Researcher: The target is a glyoxalase from Streptomyces: MAVLKTYARLWTDDLDQALPLLEELTGEEPHLRLAFEQVALAAVGNFLVIAGPAEERARYSHASATVVVDDLDALLATLTSAGATVTTPTTGGPTGRFLYARHADGAEIEYVEWTPELVRRIIPG

The starting design is a 90-residue minibinder: SNVSKNLSAESPEDQEFYRDLLINQLLEILGISEEKQEEIRKVLEGLTLLQAEEAYERGRKIVEAAAAKNFSDEEIYRRVMAMAEEVLNQ

Modelled complex:
Amino acid sequence: MAVLKTYARLWTDDLDQALPLLEELTGEEPHLRLAFEQVALAAVGNFLVIAGPAEERARYSHASATVVVDDLDALLATLTSAGATVTTPTTGGPTGRFLYARHADGAEIEYVEWTPELVRRIIPG
Amino acid sequence: SNVSKNLSAESPEDQEFYRDLLINQLLEILGISEEKQEEIRKVLEGLTLLQAEEAYERGRKIVEAAAAKNFSDEEIYRRVMAMAEEVLNQ
């Protein structure tokens, strides 16, 4: 089990207003951008921007990061052994499977296992 | 949508990749037989990326309703197929 990529989560009203600074800071263009009901998501460098009306994006504000792993079941076993609590059980999403877990210290993280196709496209090697 | 705007600025190959990703993920979450998935796939393959984004969102809502009301595989199939055909004809 390996962590493939980690994103700091950011929240905004408007992706197009938020992205130029992040593109300048990272020197990269977004490598993933999806519209999803009343929120839009964009990944650039190691930032994941969650955009939408305040009440909609607030649904995601409890988690500080999104962490991509190569084996979500193994990750879950490790988290459980370490005393973490699953706050959202494993669920299918547009990029693969995900869960939310709160660590024993109170940190809450979204853990994602991307589809093999997306891993090959975004993760080198 | 924001996805289509960015993907159109990059390349047709990117648009095809993300469309196919959404189609595959939609079919995966339905939990119905491969035979029924393949019937739906034939309609979904006609979608643009923008249409696939809409189809994924509407399909996810059907799956949520299915879980809440214990829809049969046939009911899931009928609702998703009808939705896919409606989106295709927009």

How does it sit?

Modeller: Along binder helix 2, Asp14 forms a salt bridge with target Arg121, Phe17 rests against target Glu117, Leu118 and Arg121, and Gln25 hydrogen-bonds to the backbone of target Gly93. From helix 4, Tyr56 and Arg60 meet target Phe36. All structures and binding effects here are computed predictions, not experimental measurements.

Researcher: What does the substitution N2E do?

Modeller: It is predicted to leave binding about the same. Neither asparagine nor glutamate at this helix 1 position keeps steady contact with the target, and the start remains the running best.

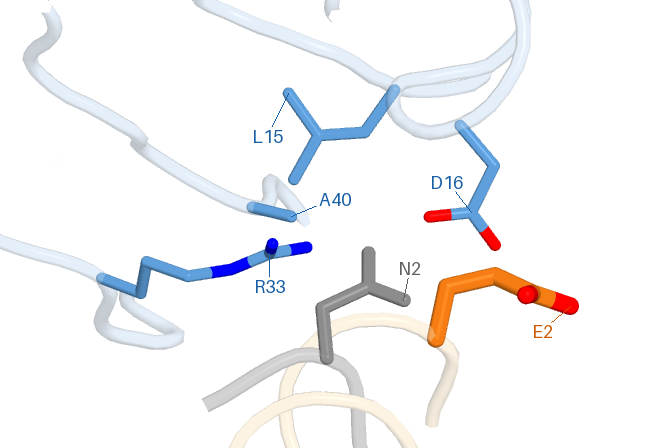
N2E, with the old side chain gray, the new one orange, and target Leu15, Asp16, Arg33 and Ala40 blue. The close-ups each come from a single predicted structure, whose polar contacts are dashed; the text counts only contacts that most of the models share.

Researcher: And N2Q, Y18K and Q25M together?

Modeller: They are expected to reduce affinity and are dropped. Binder Tyr18 and Gln25 hydrogen-bond to the target backbone at His31 and Gly93, respectively. Methionine lacks glutamine's amide, which may matter, but the variant cannot be placed reliably, so its contacts are unknown.

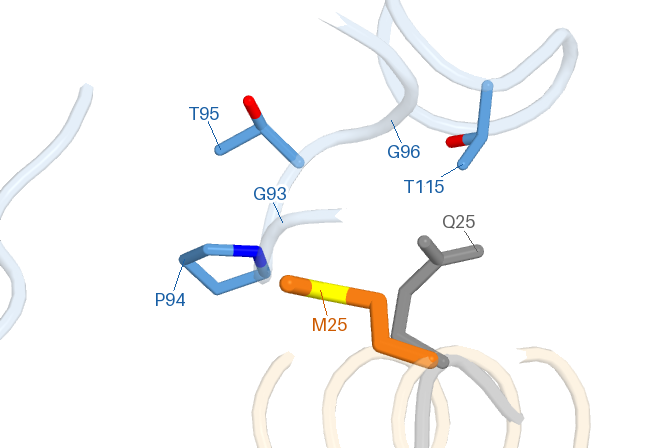
Q25M laid onto the earlier design's pose, near target Gly93, Pro94 and Thr115.

Researcher: What about L22Y, in helix 2?

Modeller: It is predicted to strengthen binding greatly and becomes the running best. Leucine only grazes target Pro94, whereas tyrosine lies against Leu34 and Pro94 and hydrogen-bonds to the Ala35 backbone. A ring tipped with a hydroxyl probably suits this nonpolar patch edged by exposed backbone. Elsewhere, binder Asn2 gains bonds to the target backbone, while Tyr18 loses its own.

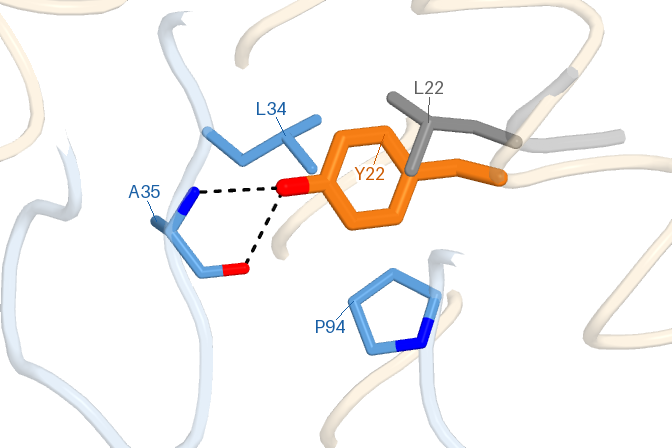
L22Y beside target Leu34, Ala35 and Pro94.

Researcher: How do E10S, F17D and R60L fare on that design?

Modeller: They underperform badly in silico and are discarded. No dependable placement emerges, but binder position 17 loses the ring that meets the target helix, and position 60 loses the charge that pairs with target Glu37. Replacing binder Glu10, which contacts target Arg33, could also contribute.

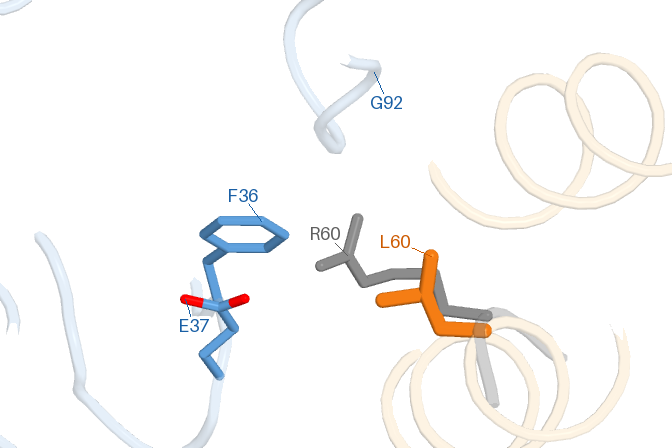
R60L overlaid on the earlier design's pose, near target Phe36, Glu37 and Gly92.

Researcher: What about N2W, N6V and L7M in helix 1?

Modeller: This variant is predicted to bind more weakly, so the running best stands. Binder Asn6 hydrogen-bonds to target Arg33 and the backbone of Leu34 and Leu41; valine keeps only the packing. Trp2 likewise gives up backbone bonds for packing, while Met7 adds contact with target Ala35. The lost hydrogen bonds may outweigh the added nonpolar contact.

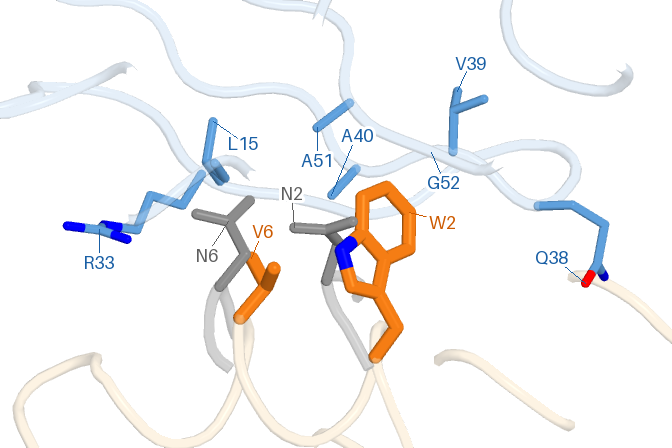
N2W and N6V among target Leu15, Arg33, Val39, Ala40 and Ala51.

Researcher: And N2E with E10N and E57R?

Modeller: These are expected to enhance affinity, and all are carried forward. Binder Glu2 now lies against target Asp13, Asp14 and Ala51, despite the like charge of Asp14, and Asn10 keeps the bond to the target Arg33 backbone. Arg57 trades a backbone bond for packing against target Glu37. A positive charge plausibly suits that acidic neighbour, though this step cannot apportion credit.

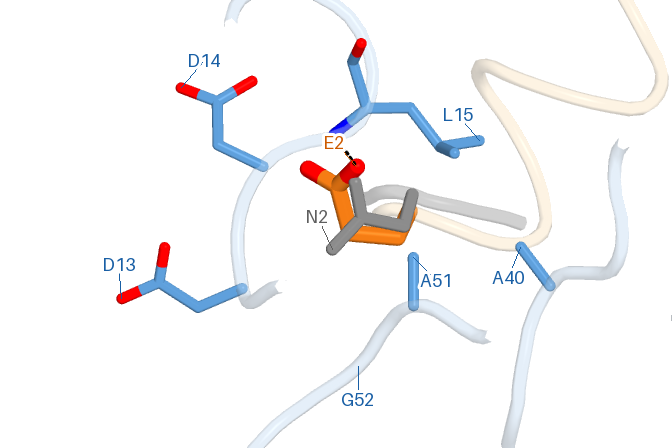
N2E beside target Asp13, Asp14, Leu15 and Ala51.

Researcher: What happens with N6A, Y22L and Q25N?

Modeller: They are predicted to weaken binding sharply and are not kept. Binder Ala6 loses asparagine's hydrogen bonds, and Leu22 retains target Pro94 but gives up Leu34 and Ala35. The shorter Asn25 bonds to the target backbone at Pro94 instead of Gly93. Loosening helices 1 and 2 together probably explains the large drop.

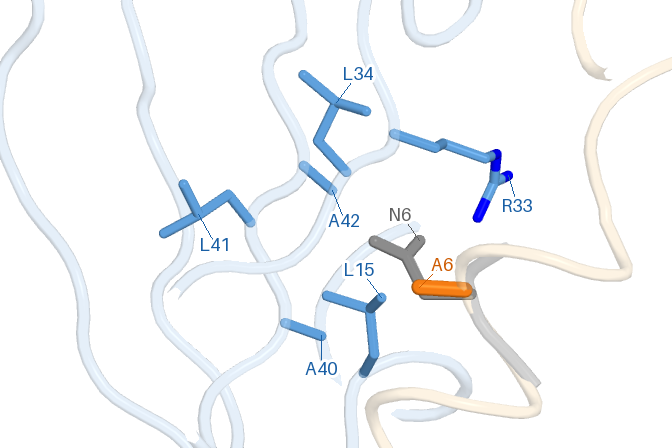
N6A near target Leu15, Arg33, Leu34 and Leu41.

Researcher: How about F17Y, L21D and Q25V?

Modeller: The variant falls far below the running best in silico and is set aside. Its position on the target is uncertain. Binder Asp21 puts a charge where leucine touches target Pro94, and Val25 cannot reproduce glutamine's backbone bond; either could be costly.

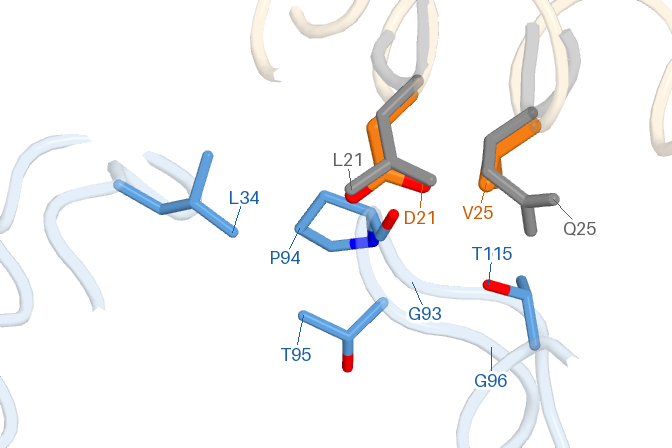
Q25V and L21D laid onto the earlier design's pose, near target Gly93, Pro94 and Thr115.

Researcher: And F17D alone?

Modeller: It is expected to reduce affinity severely and is rejected. There is no trustworthy bound arrangement to inspect. Aspartate removes a broad ring from beside target Leu118 and might be repelled by Glu117. This substitution could suffice to explain the earlier step containing it.

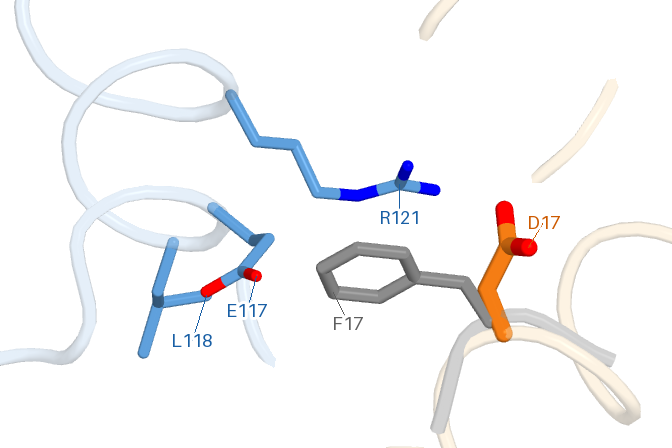
F17D overlaid on the earlier design's pose, beside target Glu117, Leu118 and Arg121.

Researcher: What do E2P, N6A and R60M do?

Modeller: Predicted binding weakens, so none is kept. Binder Pro2 and Ala6 merely brush the target, without their predecessors' hydrogen bonds. Met60 still meets target Phe36 but loses the Glu37 salt bridge and the Gly92 backbone bond. Polar contacts disappear at every changed site, which is the likely cost.

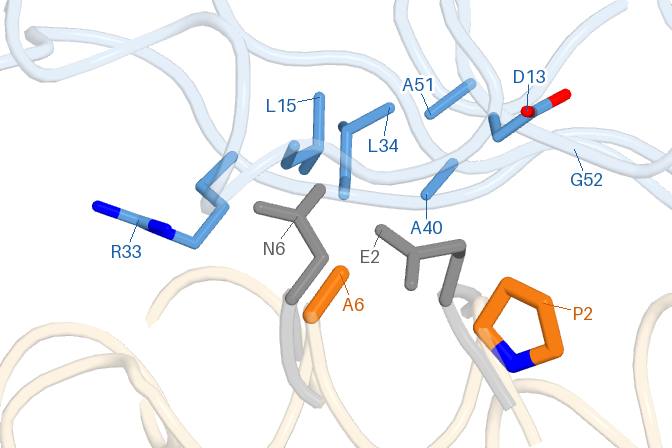
N6A and E2P near target Asp13, Leu15, Arg33 and Ala40.

Researcher: And E2S, N6I and L7E?

Modeller: That combination underperforms in silico, leaving the running best in place. Binder Ser2 hydrogen-bonds to target Asp14 and the Leu15 backbone, but Ile6 offers only packing, and Glu7 abandons leucine's contact with target Leu34. Helix 1 seems to lose some of its hold on the target strands.

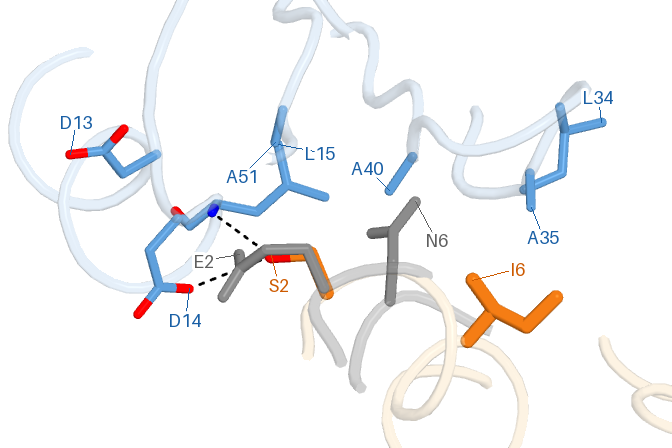
E2S and N6I beside target Asp14, Leu15, Leu34 and Ala35.

Researcher: What about E2H, N6D and E53W?

Modeller: The design is predicted to bind more weakly and is dropped. Binder Asp6 forms a salt bridge with target Arg33, but loses the backbone bonds and sits near the target's acidic Asp14 and Asp16. Aspartate has asparagine's shape without its hydrogen-bond donor, which may be the problem. His2 shifts its backbone bond to target Gln38, and Trp53 touches target Ala35 as glutamate does.

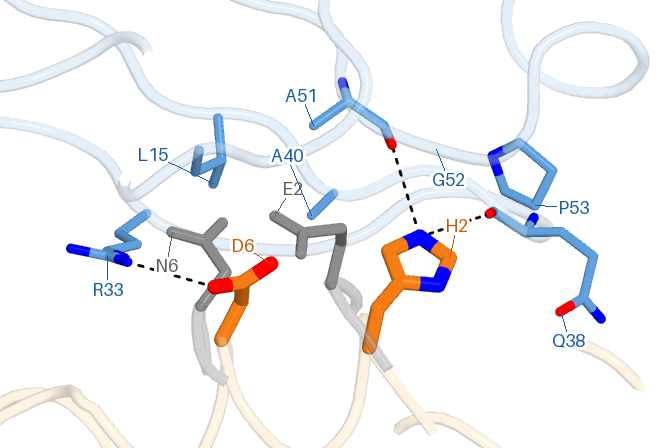
N6D and E2H among target Leu15, Arg33, Gln38 and Gly52.

Researcher: How do S4E, E53H and Y56F compare?

Modeller: They outperform the running best in silico, and this variant takes its place. Binder His53, in helix 4, keeps contact with target Ala35 and adds a hydrogen bond to the Glu37 backbone. Phe56 covers target Gly93 and Pro94 as tyrosine does, and position 4 stays out of steady contact. The new bond is a plausible contributor, but it is not tested alone.

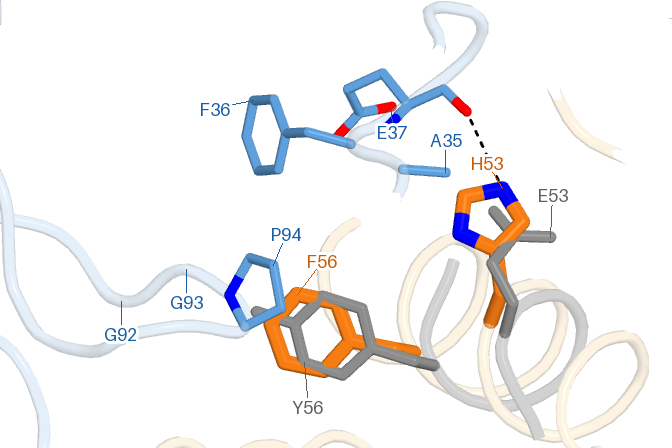
Y56F and E53H near target Ala35, Glu37, Gly93 and Pro94.

Researcher: And D14Q, F17Y and Y18I?

Modeller: Expected affinity is about the same, so the running best stays. Binder Tyr17 keeps phenylalanine's contacts, and Ile18 still touches target Leu34. Gln14 loses the salt bridge with target Arg121, apparently tolerably. The result suggests that F17Y is not the main liability when combined with L21D and Q25V.

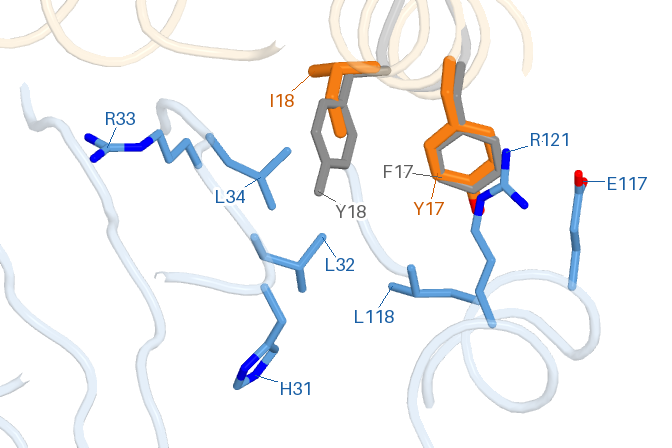
F17Y and Y18I beside target Leu34, Glu117, Leu118 and Arg121.

Researcher: What comes of N6S, L21V and R60N?

Modeller: They are predicted to weaken binding and are not adopted. Binder Ser6 bonds to target Arg33 but misses the strand backbone, Val21 scarcely reaches target Pro94, and Asn60 loses arginine's salt bridge and hydrogen bonds. Each side chain is shorter, so insufficient reach is a reasonable explanation.

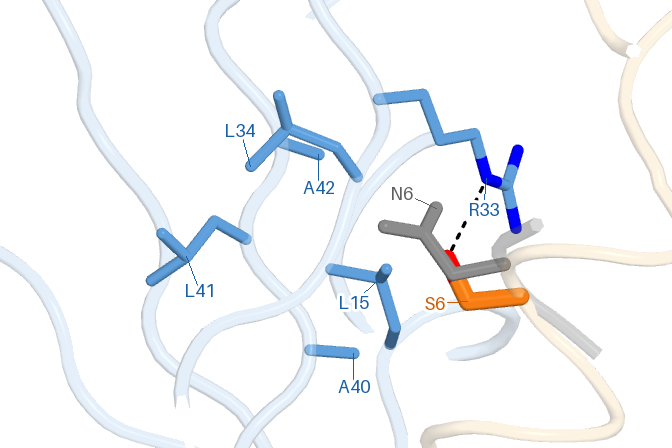
N6S near target Arg33, Leu34 and Leu41.

Researcher: What about V3M, K5N and N10Y?

Modeller: Predicted binding is essentially unchanged, and the running best is retained. Binder Met3 adds contact with target Ala40, Asn5 loses lysine's salt bridge to target Asp16, and Tyr10 preserves the contacts with target Arg33. Gains and losses may cancel, or each may matter little.

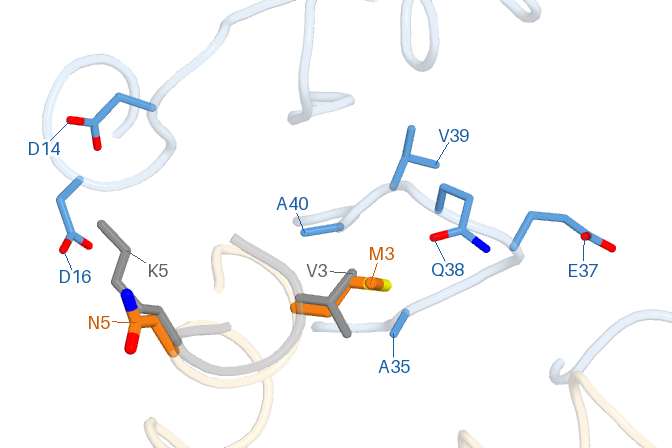
V3M and K5N among target Asp16, Gln38, Val39 and Ala40.

Researcher: And E2T, F56V and R60Y?

Modeller: This variant is predicted to bind far more weakly and is discarded. Binder Val56 no longer reaches target Gly93 and Pro94. Tyr60 keeps the bond to the target Gly92 backbone but loses Phe36, Glu37 and Thr91, while Thr2 retains only target Ala51. The losses along helix 4 probably matter, though the substitutions cannot be separated.

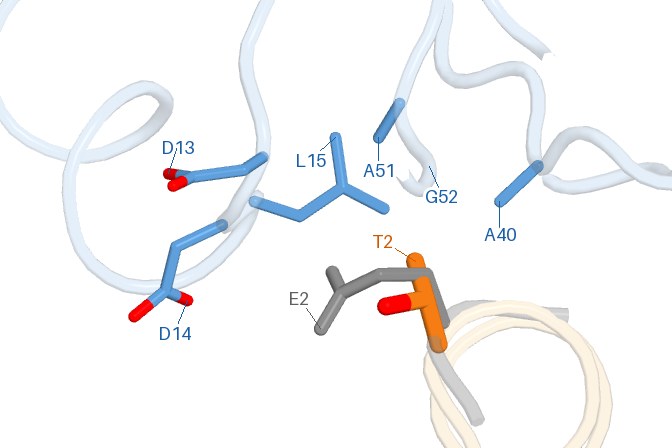
E2T near target Asp13, Asp14, Leu15 and Ala51.

Researcher: Which design is best overall?

Modeller: The one carrying N2E, S4E, E10N, L22Y, E53H, Y56F and E57R. It is predicted to bind far more tightly than the start, with a confidently modelled interface.

Its sequence is: SEVEKNLSANSPEDQEFYRDLYINQLLEILGISEEKQEEIRKVLEGLTLLQAHEAFRRGRKIVEAAAAKNFSDEEIYRRVMAMAEEVLNQ

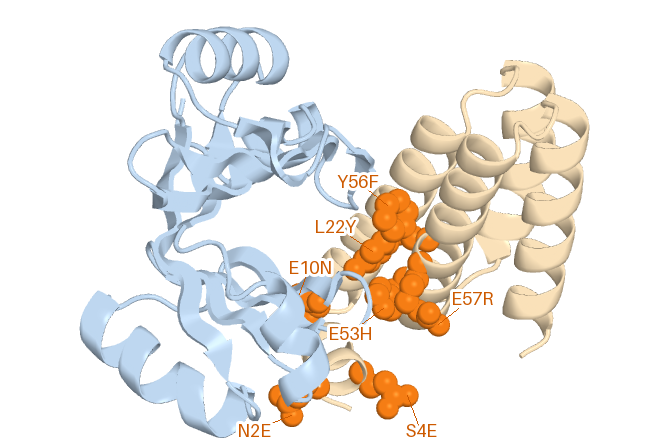
The final complex, with the target pale blue, the binder pale orange and side chains that differ from the start as orange spheres.

Researcher: What does this target want from a binder?

Modeller: The predictions favor aromatic residues on binder helix 2 most clearly, because single substitutions support them. Position 22 suits tyrosine, spanning target Leu34 and Pro94 while bonding to the Ala35 backbone. Position 17 suits a ring against target Glu117, Leu118 and Arg121, with tyrosine apparently an acceptable stand-in for phenylalanine.

The remaining preferences are inferred from combined substitutions. Every variant replacing binder Asn6 underperforms, consistent with a need for its amide at the target strands. The same holds for Arg60, whose length and charge serve target Phe36 and Glu37. The favored design also keeps Leu21, Gln25 and a ring at position 56 against the target loop around Pro94, with His53 and Arg57 beside target Glu37. Binder positions 3, 5, 10 and 14 appear more forgiving.

Above all, the predictions argue against aspartate at binder position 17. More tentatively, they disfavor acids at positions 6, 7 and 21, shorter side chains facing the target's Pro94 loop, and trading hydrogen bonds to the target backbone for nonpolar contact alone.